# Mutating a minibinder against a Roseimaritima cyclotransferase

The starting design was a 72-residue helical minibinder, modelled against gamma-L-glutamyl-butirosin B gamma-glutamyl cyclotransferase from Roseimaritima. None of these binders was made or assayed, so all structures and effects on binding are predictions.

Target sequence: MNAEWFFVYGTLKCGQCREMCWPATPLQVQTGFVRGSLIDLVDYPGLLPGEDWVRGEIWQIAAPQVTETLRVLDAIEGYQVAGGSDNLYDRRRVEVYRAMEDRQPTVTAYTYWYVAPHPHSATLVPRSPQRDYLEWPTGETS

Starting design: MRRRRRRLNSSEQKAFAIQLRKIYRALRRGGRAEREEAVRELRELYERYKDRLSEPVLRFVERLLRANGLLN

The predicted pose of the binder on its target:
């Protein structure tokens, strides 16, 4: 069994409110970029399909801890395999780039795509004035 | 009548996740009153779901309870 990567872009990131929810200490954490778009659901973001760069983190989880990590993250993200339209997020693999300029992805990672209806308060996350990627939180606050 | 096992269905899993996100936000970012409400809601969440969660998820919820003084 190999280690697995998880791409996270919201509350599970280092310094964000759910960082302590990970059931295991990662082997490493690195910056990563995926193609998509982001919505701001006020207290957390959602990853959507799209053509923008989304900046987040890839967390490497050691092989013995992957099953537990999947179970915990699926539960807190409201995902089941056969959940369909009832899921809050869907777990899928995504190609992750180390830099926006790279022609090839670095790793494939699990990530959680937002699939529930968009509440009235949801807004698209804008690009940073100084950068060509989307990131949550959107300001200087963390 | 089956009392042992029924894991959460998709709708229940979604509700669990949404409720837990609200609780966790209030515990981490709320004022005193919001945190006290969140502690009560966390206990209620645990009582509602404890017999229906997988072992890893149950351990996670119990860890959160212990961090907040709700389980010994």
């Amino acid at each position: 069994m190999n280690a697995e990567w998880f791409f996270v872009y919201g509350t599970l990131k280092c310094g964000q409110c759910r960082e302590m929810c990970w059931p295991a200490t990662p082997l490493q954490v690195q910056t990563g970029f995926v193609r998509g778009s982001l919505i701001d659901l006020v207290d957390y973001p959602g990853l959507l399909p799209g053509e923008d760069w989304v900046r987040g983190e890839i967390w490497q989880i050691a092989a013995p801890q992957v099953t537990e990590t999947l179970r915990v993250l699926d539960a807190i993200e409201g995902y089941q395999v056969a959940g369909g339209s009832d899921n809050l997020y869907d777990r899928r693999r995504v190609e992750v780039y180390r830099a926006m300029e790279d022609r090839q992805p670095t790793v494939t990672a699990y990530t959680y795509w937002y699939v529930a209806p968009h509440p009235h308060s949801a807004t698209l996350v804008p690009r940073s004035p100084q950068r060509d990627y989307l990131e949550w939180p959107t300001g200087e606050t963390s | 009548m089956r009392r042992r096992r029924r894991r959460l269905n998709s709708s229940e899993q979604k509700a669990f996740a949404i409720q837990l996100r609200k609780i966790y936000r209030a515990l981490r970012r709320g004022g005193r009153a919001e945190r006290e409400e969140a502690v009560r809601e966390l206990r209620e969440l645990y009582e509602r779901y404890k017999d229906r969660l997988s072992e890893p998820v149950l351990r996670f919820v119990e860890r959160l309870l212990r961090a907040n003084g709700l389980l010994n």

The binder lay on the target through its first and third helices. At the start of helix 1, L8 and S10 hydrogen-bonded to the target's Q80. Further along, K14 and I18 rested on the target's L88, A17 and L20 on its I76, and Y24 on its C17, R18 and C21, while R21 and R25 formed salt bridges with its E77 and D43. From helix 3, F60 touched the target's C21, V72 and I76, and R59 paired with its E68.

Mutated residues are always the binder's, and each step was compared with the best design so far.

## 1. R21D and F60R

This pair was predicted to impair binding severely, leaving no reliable bound structure. R21 had paired with the target's E77 and lain against Y44 and Y89, and F60 had covered a nonpolar patch. An aspartate could repel E77 and an arginine would bring charge to that patch, so either may have been responsible.

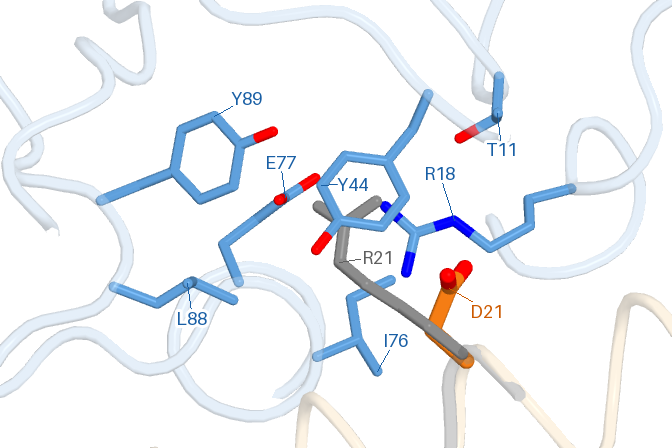
R21D overlaid on the earlier pose near the target's R18, Y44 and E77, with the old side chain gray, the new one orange and target residues blue. Throughout, dashed lines are the polar contacts of just the one model drawn; the description keeps to bonds found in a majority of the models.

## 2. R63K

R63K was predicted to impair binding. Lysine kept arginine's hydrogen bond to the target's M20 backbone and also leaned on that residue. Elsewhere, binder Q13 gained hydrogen bonds, while F16 left the target's A75 and V57 left its R71. The local contacts did not explain the decline.

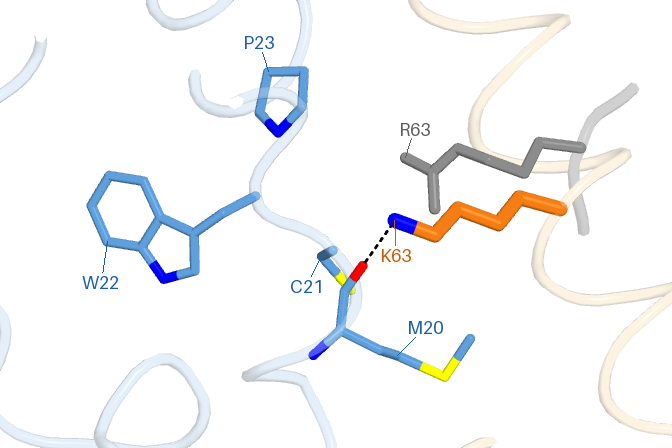
R63K beside the target's M20, C21 and W22.

## 3. L8H and S54W

With L8H and S54W, predicted binding was greatly impaired, and the binder could not be placed with confidence. L8 had bonded to the target's Q80 through its backbone, which histidine could also do in principle. S54 had only grazed the target's R71. Tryptophan may have been too bulky there, but it was not tried alone.

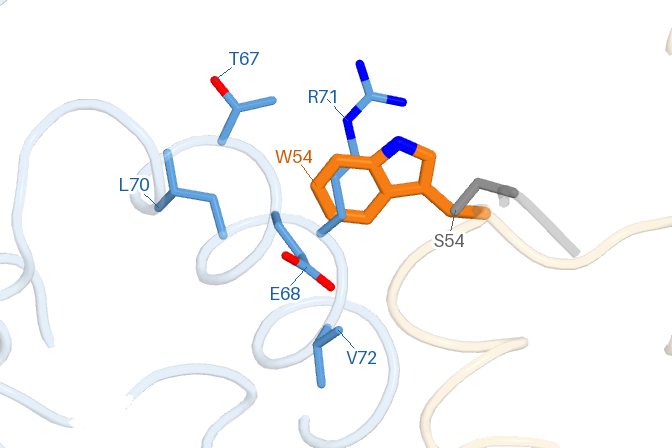
S54W overlaid on the earlier pose near the target's E68 and R71.

## 4. M1N

M1N was predicted to leave binding essentially unchanged. Neither residue made lasting contact with the target from this end of the chain. Binder R29 gained a salt bridge to the target's D43, while R21 lost touch with its R18 and Y24 with its C17. The mutation was not kept.

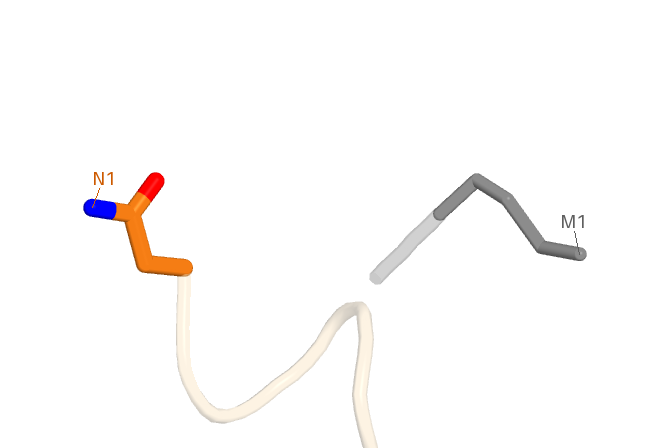
M1N with the old binder overlaid on the new pose and no target residue near enough to draw.

## 5. Q13A, R21K and R28F

A large impairment of binding was predicted for these three, with no trustworthy complex. Q13 had rested on the target's G78 and Q80, and R28 on its C17. Lysine preserved the charge at position 21, but its shorter side chain might not both reach the target's E77 and cover Y44 and Y89. The effects could not be separated.

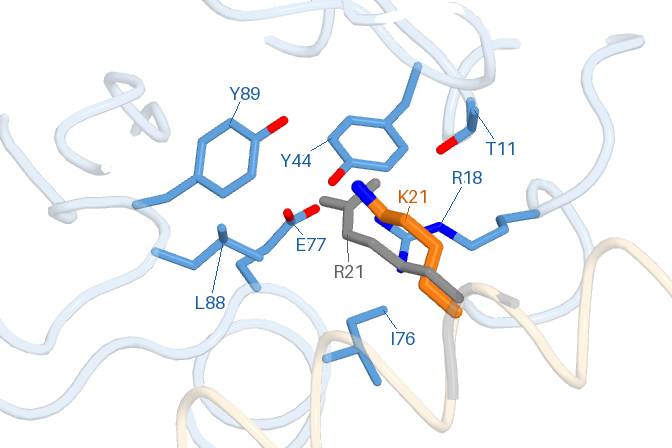
R21K overlaid on the earlier pose among the target's Y44, E77 and Y89.

## 6. S11V, F16W and P56I

Together, these were predicted to impair binding sharply, and the bound position became uncertain. S11 had been at the fringe of the target's D86, F16 against its A75, and P56 against its E68 and R71. Every replacement was larger, so crowding was one possible cause.

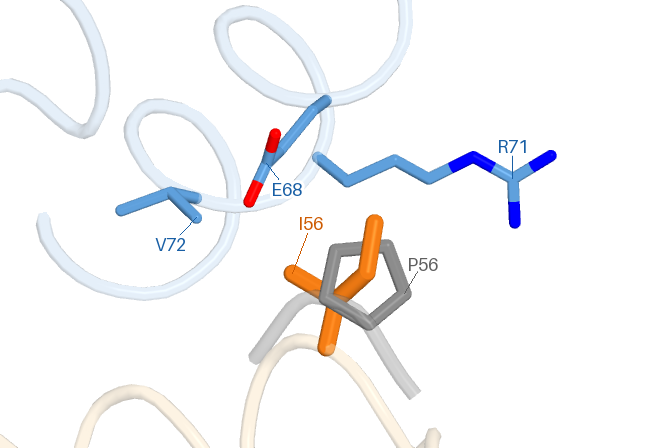
P56I overlaid on the earlier pose beside the target's E68, R71 and V72.

## 7. S11D, Q13L and P56G

The computed result was a severe impairment of binding, without a dependable arrangement of the chains. Aspartate placed a negative charge near the target's D86, and leucine removed a polar group beside its Q80. Glycine gave up the proline ring that had met E68 and R71 and may have loosened helix 3.

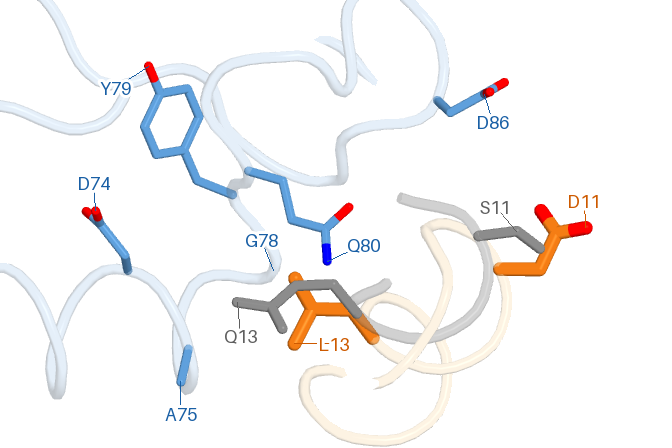
Q13L and S11D with the target's G78, Q80 and D86.

## 8. K14L, A17P and Y24R

These mutations were predicted to impair binding heavily, and no credible docking emerged. K14 had touched the target's L88, and A17 its I76 and E77. Proline at position 17 could have kinked helix 1, while arginine at position 24 would have faced the target's like-charged R18. Neither explanation was tested separately.

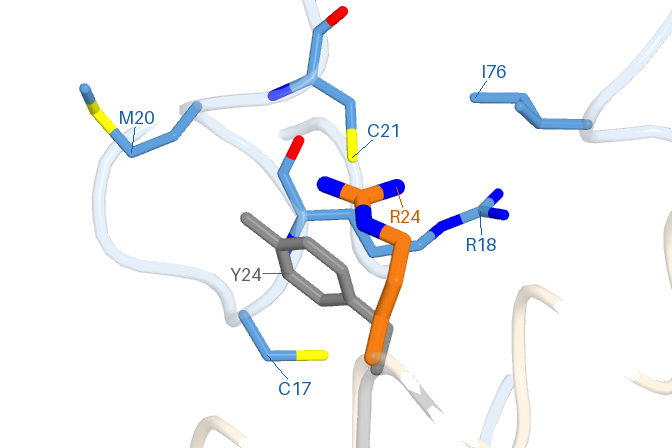
Y24R overlaid on the earlier pose near the target's C17, R18 and C21.

## 9. F16A and S54R

Predicted binding was badly impaired by F16A with S54R, and the binder's placement was unresolved. Alanine removed the ring that had lain on the target's A75 and may also have supported the binder's fold. Arginine brought a positive charge toward the target's R71, which could have repelled it.

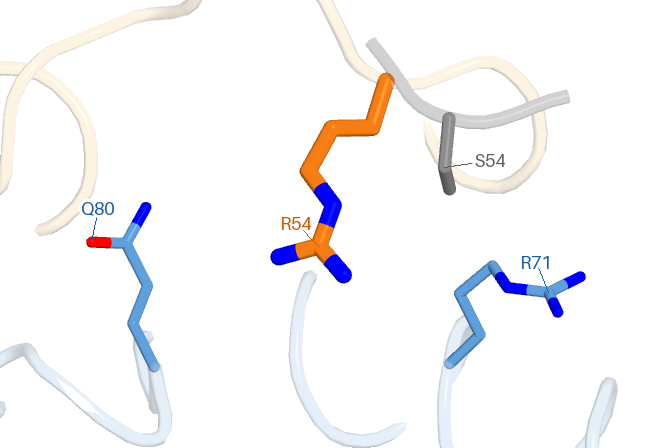
S54R with the target's R71 and Q80.

## 10. N9D, F16Y and Y24L

This combination was predicted to impair binding greatly and yielded no convincing complex. N9 had only brushed the target's Q80. Tyrosine added a hydroxyl to the ring beside its A75, and leucine put a shorter, branched side chain over its C17, R18 and C21. The earlier contacts pointed to no single cause.

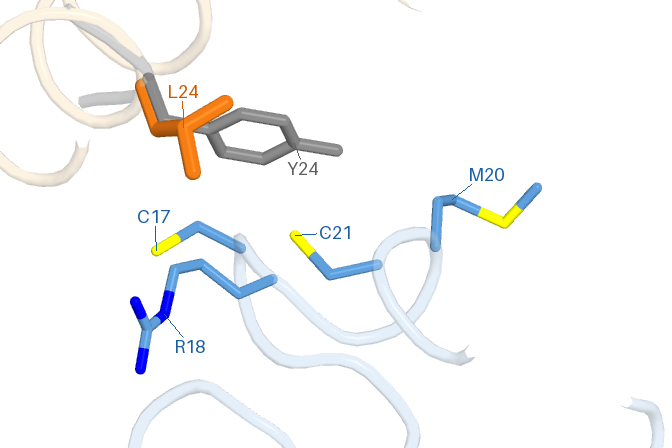
Y24L overlaid on the earlier pose beside the target's R18, M20 and C21.

## 11. S54E

S54E was predicted to improve binding. Where serine had hardly reached the target's R71, the longer, negatively charged glutamate formed a salt bridge with it. That pairing probably explained the gain, and it fitted the suspected repulsion in step 9. This variant became the best design so far.

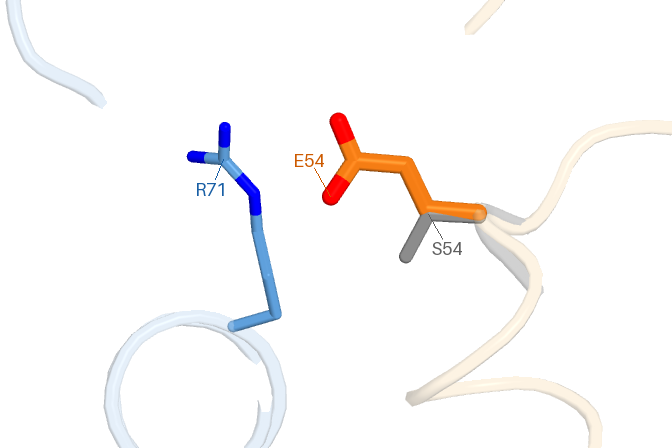
S54E beside the target's R71.

## 12. R63W

On the S54E background, R63W was predicted to impair binding severely. Arginine had hydrogen-bonded to the backbone of the target's M20 and C21, whereas tryptophan merely rested on M20. Binder F60 also came away from the target's I76, and Y24 from its M20. Since lysine had fared worse too, the site seemed to prefer arginine's reach and broad hydrogen-bonding head.

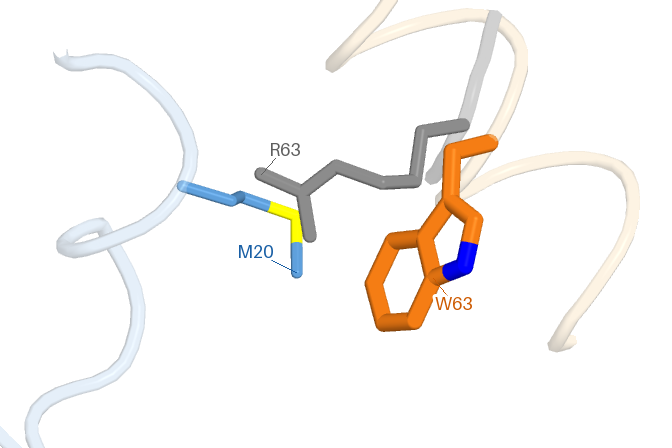
R63W beside the target's M20, with the old binder overlaid on the new pose.

## 13. K14R and Y24M

Binding was predicted to improve with K14R and Y24M. Arginine retained lysine's contacts with the target's D86 and L88 and added a hydrogen bond to the D86 backbone. Methionine stayed on the target's C21 but exchanged R18 and M20 for I76, a suitable partner for a flexible nonpolar chain.

Binder S11 also gained a backbone hydrogen bond to D86, and R21 a hydrogen bond to Y89, although L8 lost its bond to Q80. Neither mutation could be credited alone, and both joined S54E in the best design so far.

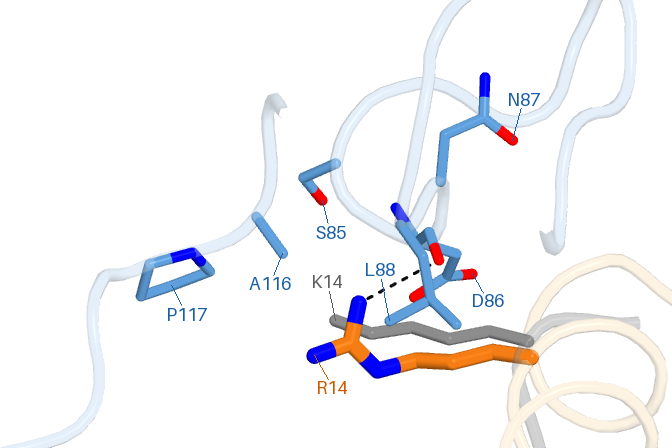
K14R near the target's D86, N87 and L88.

## 14. F60Y and L64Y

The two tyrosines were predicted to impair binding markedly. F60 had touched the target's M20, C21, V72 and I76, but Y60 kept only C21 and I76. Y64 lay on M20, as leucine had. In helix 1, R14 left the target's L88 and L20 left its I76. The added bulk and hydroxyls may have fitted this nonpolar surface poorly and shifted the binder.

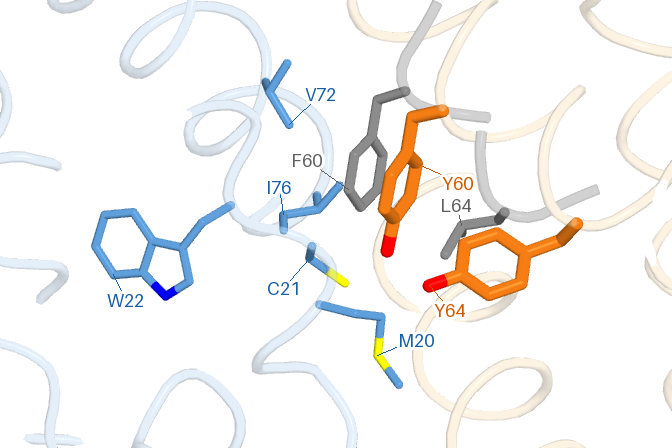
F60Y and L64Y with the target's M20, C21, V72 and I76.

## 15. E54R and L64M

For E54R with L64M, a steep impairment of binding was predicted. The salt bridge to the target's R71 gave way to two positive side chains close together, and M64 scarcely met the target's M20, on which leucine had rested. Given step 11, the charge reversal was the likelier cause, though L64M may have contributed.

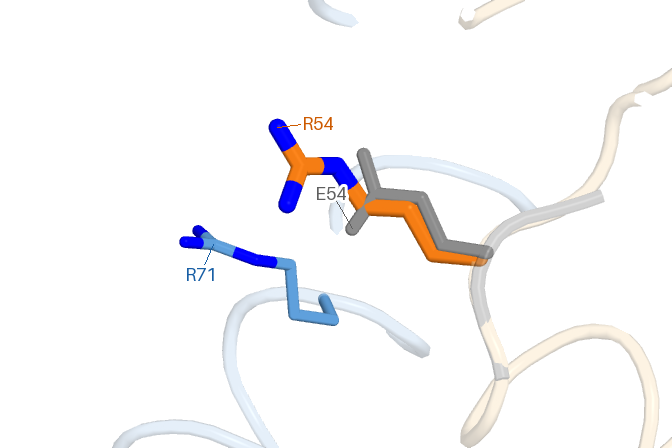
E54R beside the target's R71.

## 16. S11K, R28M and F60L

This trio was predicted to improve binding. K11 formed a salt bridge with the target's D86, replacing serine's backbone hydrogen bond. M28 stayed on the target's C17 but lost arginine's contact and hydrogen bond with Q16. L60 kept C21 while giving up M20, V72 and I76, and binder L8 regained its bond to Q80.

The new charge pair may have outweighed the lost packing, but no variant isolated it. All three mutations were carried forward.

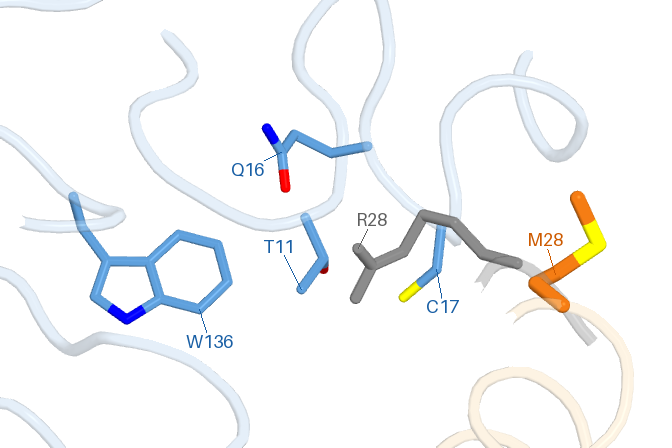
R28M near the target's Q16, C17 and W136.

## The final design

The best design overall came from step 16 and carried S11K, K14R, Y24M, R28M, S54E and F60L. Its interface was modelled with confidence, and its predicted binding was far better than that of the starting design.

Final design: MRRRRRRLNSKEQRAFAIQLRKIMRALMRGGRAEREEAVRELRELYERYKDRLEEPVLRLVERLLRANGLLN

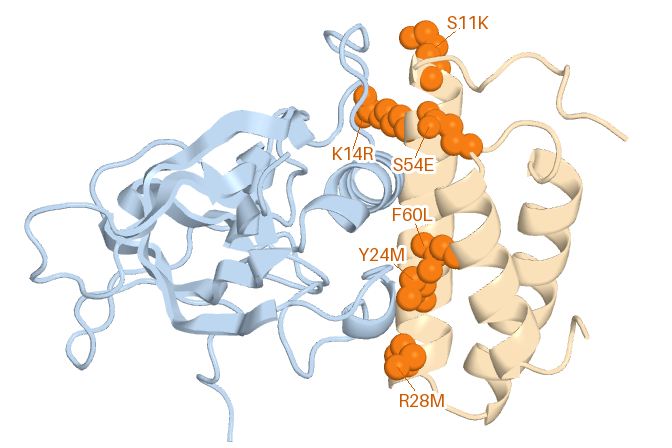
The final complex, with the target pale blue, the binder pale orange and side chains that differ from the start as orange spheres.

## What the predictions favored for this target

The predictions favored complementary charges along both helices. Binder K11, R21 and R25 paired with the target's D86, E77 and D43, while R59 paired with its E68 and E54 with its R71. The acid at position 54 had the clearest support, since it improved predicted binding on its own. Arginine at position 63, bonded to the target's M20 backbone, outperformed both lysine and tryptophan.

Nonpolar side chains of modest size suited the surface between those charges. Binder M24, M28, L60 and L64 lay around the target's C17, M20 and C21, with A17 on its I76, V57 on its A75, and I18 and the stem of R14 on its L88. At the near end of helix 1, the backbones of L8 and S10 held the target's Q80.

The predictions argued against a positive charge facing the target's R71, tyrosines at both 60 and 64, and replacing R63. Every variant that changed A17, R21, F16 or P56 lost a reliable bound structure, but each carried other mutations too, so keeping those residues was a precaution rather than a demonstrated requirement.